# Designing a minibinder against glutaredoxin

Glutaredoxin target: MPKVILLYASWCHNCPKAEKIWRDLKEEHEFEYEEVDVESEEGQKIAQEYSVMAVPTTVIDGEVAFIGIPSKDEALESIK

Starting binder: SSSGGGFTREEWHAYNLIRLARNTGERDPEKIARRYLEIAKDQIPEEEAIRLAREVLREYWRRAAAQ

All structures and binding outcomes here are computed rather than measured, so they may be mistaken.

## The binder's helices and neighboring loops

Problem 1. Would the binder mutations Arg9→Met + Asn16→Asp strengthen its grip on the target?

Solution. No, the predicted grip weakens. The pair removes a positive charge from the first helix and adds a negative one. Neither design can be placed reliably on the target, so contacts cannot explain the loss. The starting design remains the incumbent, the best so far.

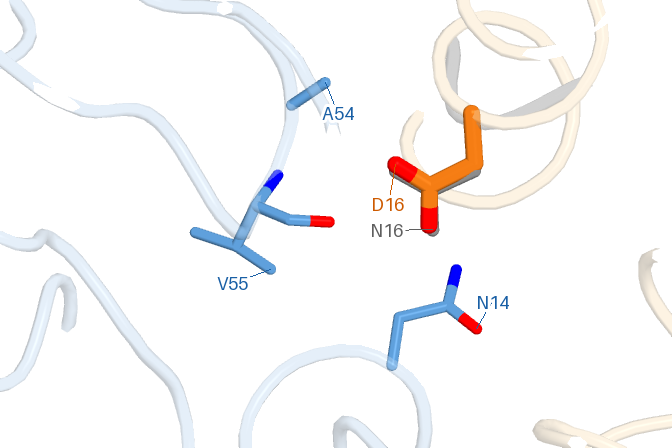
Asn16→Asp, with the old binder laid onto the new pose, shows the old side chain in gray, the new in orange, and target Asn14, Ala54 and Val55 in blue. Throughout, dashed lines are the polar contacts of just the one model drawn; the text counts only contacts that most of the models share.

Problem 2. How does Tyr36→Ala affect affinity?

Solution. Predicted affinity decreases. An aromatic side chain on the binder's second helix shrinks to a methyl group, but the binding geometry remains too uncertain to say what is lost.

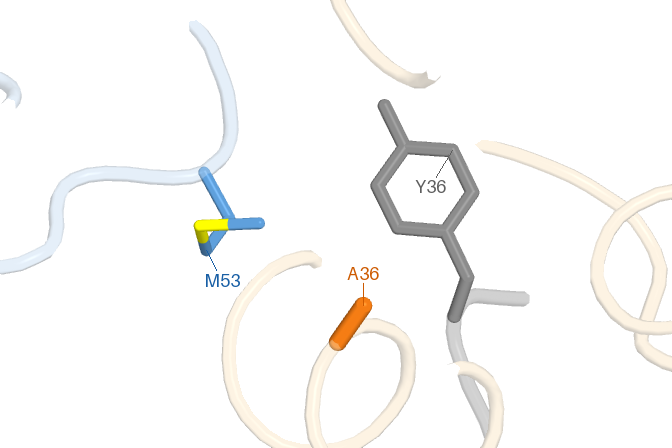
Tyr36→Ala is shown with target Met53.

Problem 3. After Phe7→Thr + Tyr36→Trp, does the binder attach better?

Solution. No, it is predicted to attach less well. The binder's opening loop loses an aromatic ring while its second helix receives a larger one. There is still no dependable pose, and the two effects cannot be separated.

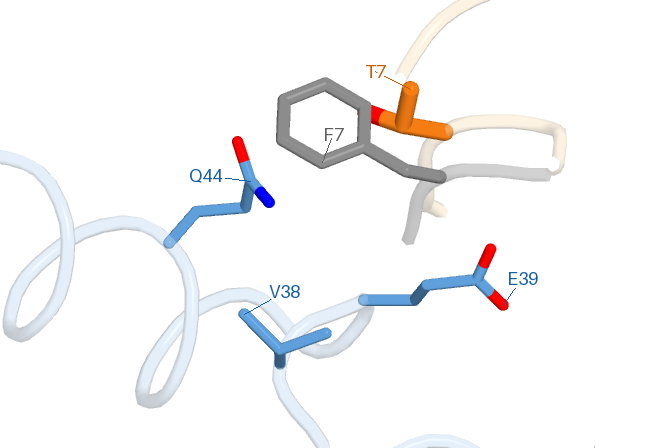
Phe7→Thr is shown with target Val38, Glu39 and Gln44.

Problem 4. What is the net effect of Arg9→Ile + Gln43→Trp?

Solution. A net loss in computed binding. Both mutations replace polar side chains with hydrophobic ones, in the binder's first helix and the loop after its second, yet no clear binding mode emerges.

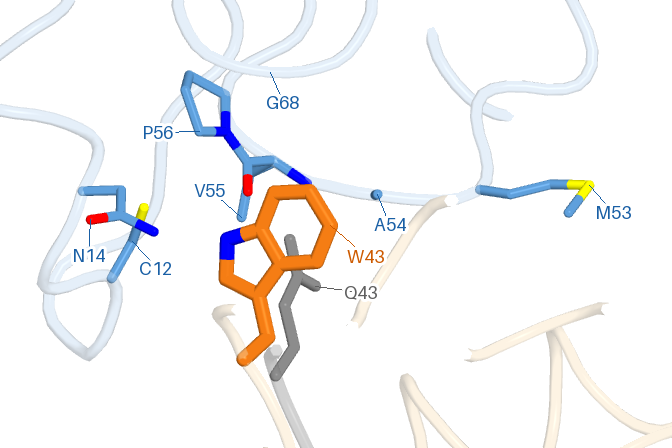
Gln43→Trp is shown with target Cys12, Asn14, Ala54 and Val55.

Problem 5. What does Gln43→Asp do to affinity?

Solution. It raises predicted affinity, and this variant becomes the incumbent. A defined pose now appears, with binder Asp43 resting against target Trp11 and hydrogen bonding to the backbone of target His13. A short carboxylate is a good partner for a backbone amide, which may help locate the loop.

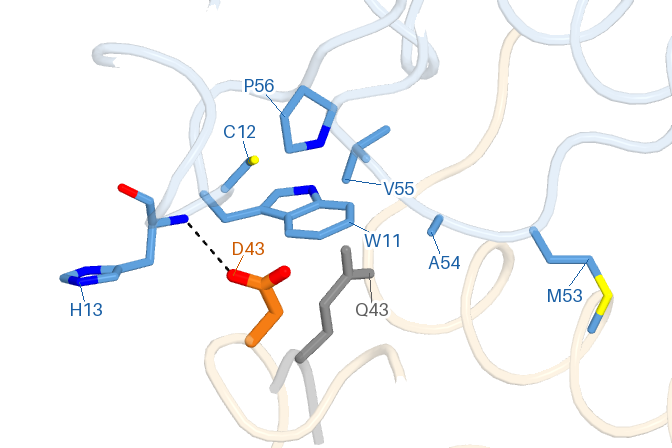
Gln43→Asp is shown with target Trp11, Cys12, His13 and Val55.

## Around target Asp37 and Glu39

Problem 6. What happens to affinity with Gly6→Arg + Phe7→Ile?

Solution. Predicted affinity rises, and both mutations carry forward. Binder Arg6 forms salt bridges with target Asp37 and Glu39, whereas glycine offered only a backbone hydrogen bond to Glu39. Binder Phe7 bonded to the backbone of target Val38 and touched Gln44 and Gln48; Ile7 instead bonds to the Glu39 backbone and lies against Glu39 and Gln44.

Binder Gly5, Arg9 and Arg19 gain hydrogen bonds to target Gln44, Glu39 and Ala47, respectively, while binder Trp12 and His13 lose some packing. Matching the acidic patch with a positive charge plausibly helps, though neither mutation is tested alone.

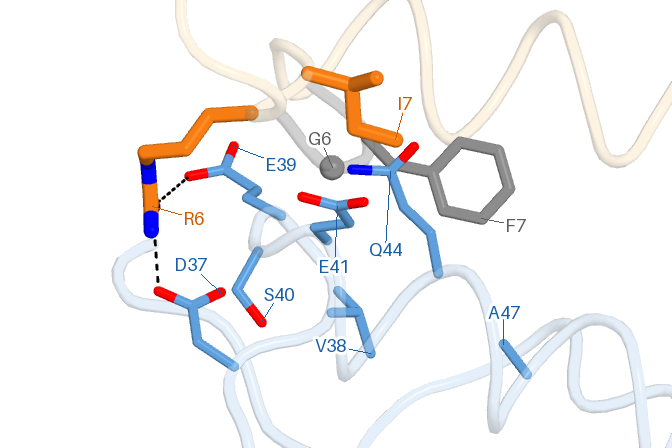
Gly6→Arg + Phe7→Ile is shown with target Asp37, Val38, Glu39 and Gln44.

Problem 7. Would Arg6→Leu + Arg19→Gln tighten the binder's grip?

Solution. No, the modelled grip weakens greatly, and the pose becomes uncertain. Leucine cannot reproduce the salt bridges of binder Arg6. Glutamine may be too short to replace binder Arg19, which reaches from the first helix to target Met53 and the Ala47 backbone. Either change could be responsible.

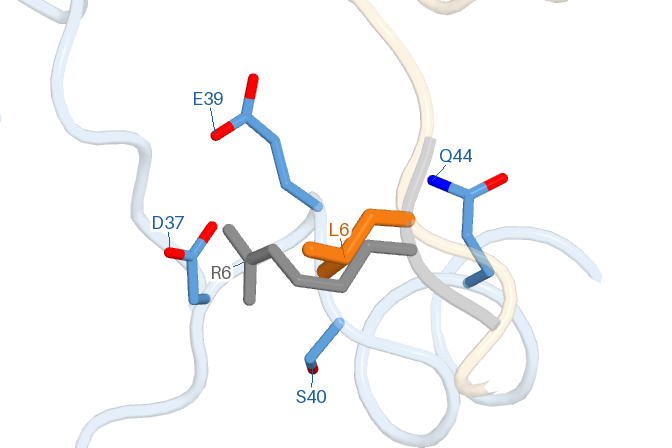
Arg6→Leu is shown with target Asp37, Glu39, Ser40 and Gln44.

Problem 8. What effect does Arg6→Gly + Lys41→Pro have on affinity?

Solution. Computed affinity decreases. Binder Gly6 only grazes target Glu39, Ser40 and Glu41, and binder Gly5 loses its bond to target Gln44, although some packing appears elsewhere. The missing salt bridges are a likely cause. Binder position 41 makes no lasting contact in either form, but proline could still reshape its loop.

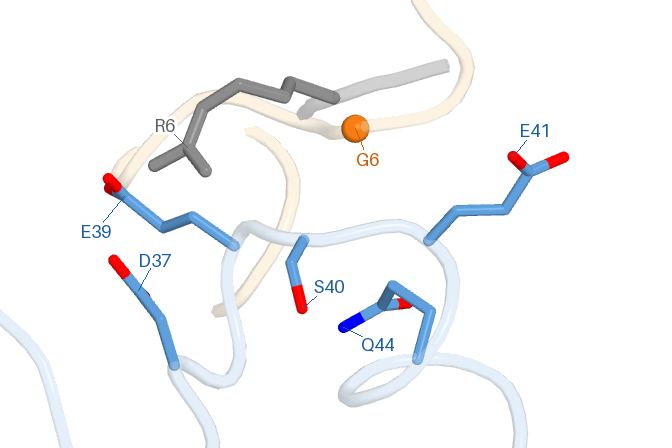
Arg6→Gly is shown with target Asp37, Glu39, Ser40 and Glu41.

Problem 9. Does the binder attach better after Ile7→Met + Arg9→Glu?

Solution. No, predicted attachment is far poorer. Binder Met7 keeps the backbone bond to target Glu39 but no longer nestles against that residue. Binder Glu9 still meets target Trp11 but lacks Arg9's backbone hydrogen bond to Glu39, and binder Asp43 loses its contact with Trp11. A negative charge near the acidic patch may be repelled, though methionine could share the blame.

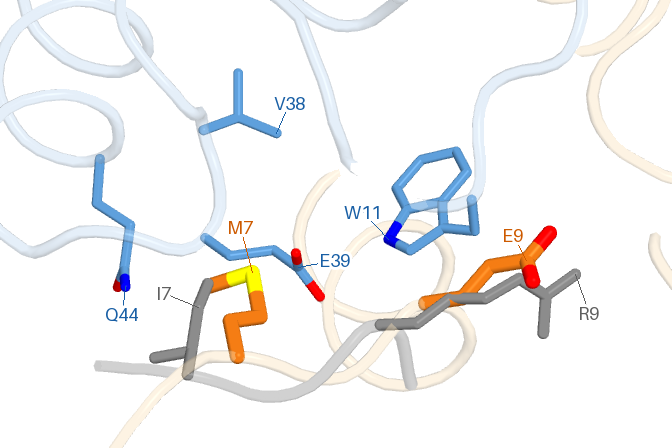
Ile7→Met + Arg9→Glu is shown with target Trp11, Val38, Glu39 and Gln44.

## Around target Met53 and Trp11

Problem 10. What is the net result of altering the incumbent with Leu20→Trp + Ile39→Val?

Solution. A large net loss in predicted binding. Binder Leu20 and Ile39, one on each of the first two helices, both touch target Met53. Trp20 keeps that contact, while the shorter Val39 meets target Ala54 instead. Binder Arg19 loses its bond to target Ala47, and binder Asp43 loses its bond to the target Val55 backbone, its partner in the incumbent. The altered bulk may shift the helices at a cost that extra packing by binder Trp12 and His13 does not repay.

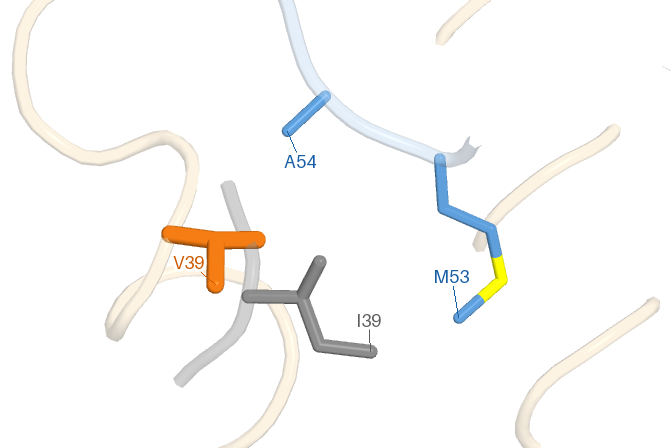
Ile39→Val is shown with target Met53 and Ala54.

Problem 11. What does Arg19→Ala + Leu20→Arg do to affinity?

Solution. It sharply reduces expected affinity and leaves no reliable pose. Alanine cannot make binder Arg19's hydrogen bond to target Ala47, and Arg20 brings a charge where leucine met the nonpolar side chain of target Met53. Both changes could undermine this patch.

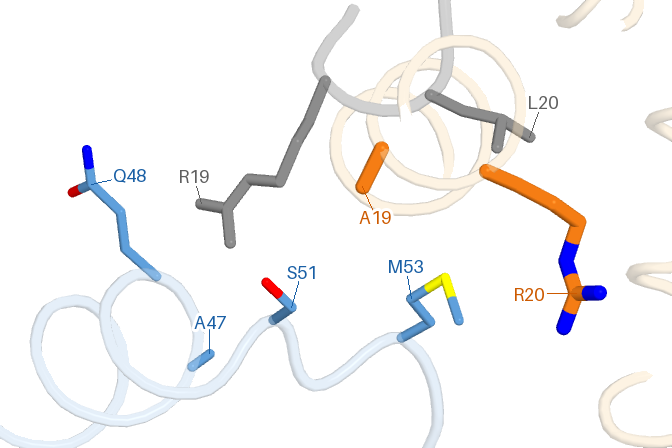
Arg19→Ala + Leu20→Arg is shown with target Ala47, Gln48, Ser51 and Met53.

Problem 12. How does affinity respond to Tyr15→Gln + Asp43→Leu?

Solution. Predicted affinity rises, making this the incumbent. Binder Leu43 gives up aspartate's hydrogen bond but fits against target Trp11, Cys12, Ala54 and Val55, a largely nonpolar surface suited to leucine. Binder His13 regains contact with target Trp11, while binder Arg19 loses its bond to target Ala47. Position 15, on the binder's first helix, has no persistent contact before or after, so leucine is the likelier contributor, though this round does not isolate it.

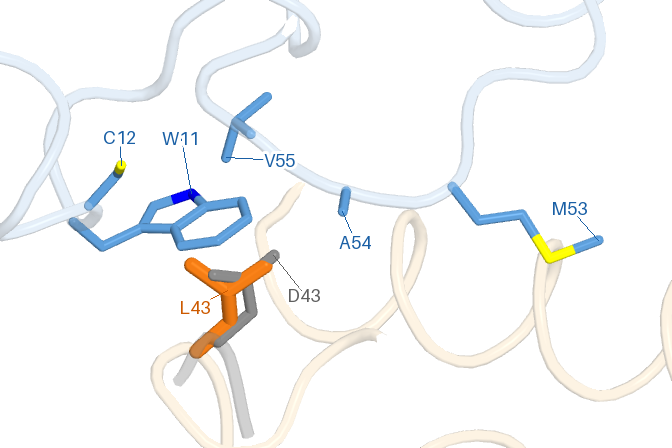
Asp43→Leu is shown with target Trp11, Cys12, Ala54 and Val55.

## Across the target's Glu39 and Met53 loops

Problem 13. Would Arg6→Gly + Ile7→Phe strengthen the grip?

Solution. No, restoring these starting residues greatly weakens the predicted grip. The salt bridges vanish, and binder Phe7 touches target Glu39 and Gln44 without Ile7's backbone bond. Binder Gly5 and Arg9 lose their hydrogen bonds too. Binder Trp12 gains contacts with target Met53 and Ala54, apparently too little to replace that network.

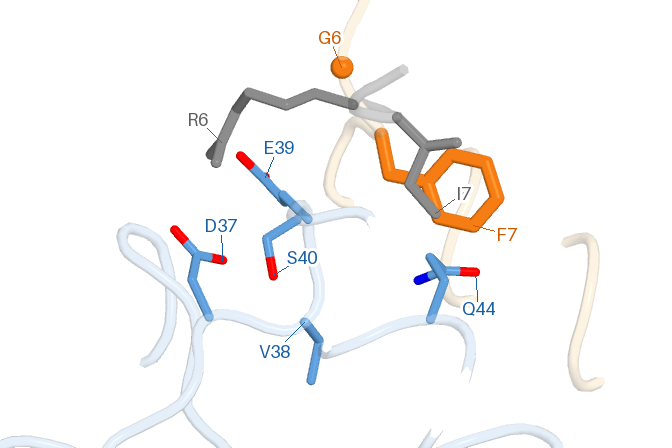
Arg6→Gly + Ile7→Phe is shown with target Asp37, Glu39 and Gln44.

Problem 14. How does Arg19→Ser affect affinity?

Solution. Computed affinity falls steeply, and the binder's placement becomes uncertain. In the incumbent, binder Arg19 lies along target Met53 and now hydrogen bonds to the target Val52 backbone. Serine is probably too short for either role. This single mutation suggests that losing Arg19 also contributes in rounds 7 and 11.

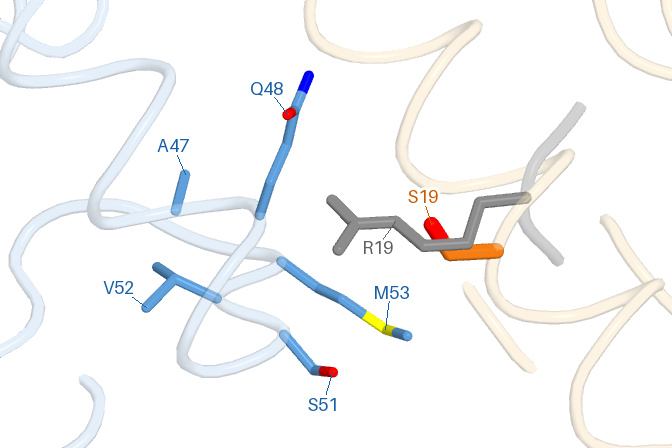
Arg19→Ser is shown with target Ala47, Ser51, Val52 and Met53.

Problem 15. After Tyr36→Gly, does the binder attach better than before?

Solution. No, it is predicted to attach much less well. Binder Tyr36 only brushes target Met53, and glycine makes no stable contact. Yet binder Leu43 also loses target Ala54 and Val55, while binder Leu20 picks up Met53. Since alanine also fares worse in round 2, the ring may brace the binder's fold; glycine may additionally loosen the helix.

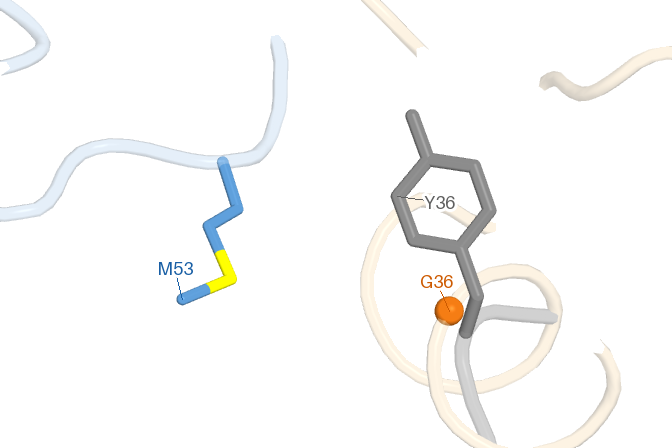
Tyr36→Gly is shown with target Met53.

Problem 16. What is the net effect of Ile7→Leu + Asn23→Lys?

Solution. A large net loss in modelled binding. Like methionine, binder Leu7 retains the backbone bond to target Glu39 and the contact with Gln44, but loses packing against Glu39. Binder Arg9 and Arg19 lose their bonds to target Glu39 and Val52. Isoleucine's branch near the backbone may help shape the loop. However, an indirect effect from binder position 23, which has no sustained target contact either way, cannot be excluded.

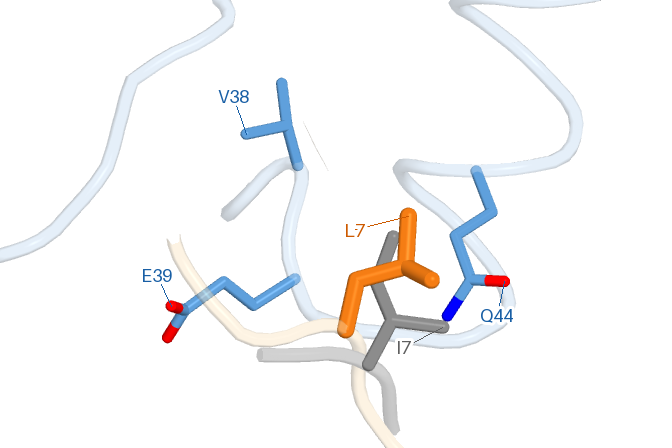
Ile7→Leu is shown with target Val38, Glu39 and Gln44.

## The whole interface

The best design comes from round 12 and carries Gly6→Arg + Phe7→Ile + Tyr15→Gln + Gln43→Leu. It is predicted to bind far better than the start, with a confidently modelled interface.

Final binder: SSSGGRITREEWHAQNLIRLARNTGERDPEKIARRYLEIAKDLIPEEEAIRLAREVLREYWRRAAAQ

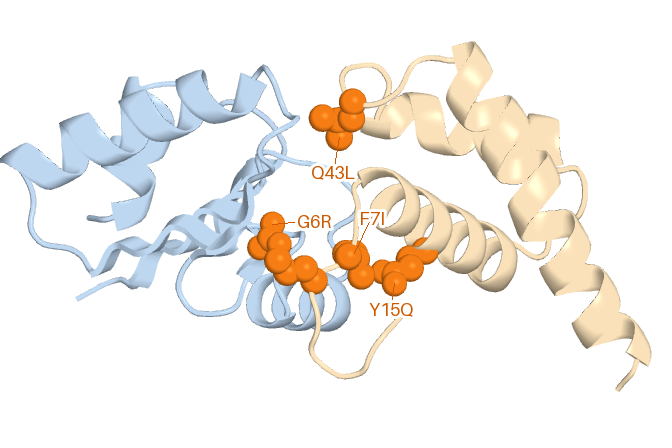
The final complex shows the target in pale blue and the binder in pale orange, with side chains that differ from the start as orange spheres.

At the target's acidic patch, the predictions favor a positive binder Arg6 facing Asp37 and Glu39, with branched Ile7 beside it. The backbones of binder Gly5, Ile7 and Arg9 add hydrogen bonds to target Gln44 or Glu39.

Around target Trp11, they favor an aliphatic Leu43 alongside binder Arg9, His13 and the broad ring of Trp12, which also reaches target Val38, Ala47, Val52 and Met53. At target Met53, they favor the binder's long Arg19 and polar Asn16, both bonding to the target backbone, together with nonpolar Ile39. Binder Trp12 and His13 are never mutated, so their roles rest on contacts alone.

The predictions most directly discourage shortening binder Arg19 or stripping the ring from Tyr36. Paired mutations also argue, less specifically, against removing the charge at binder position 6, replacing Ile7, placing an acid at 9 or 16, or changing the size or charge of the side chains around target Met53.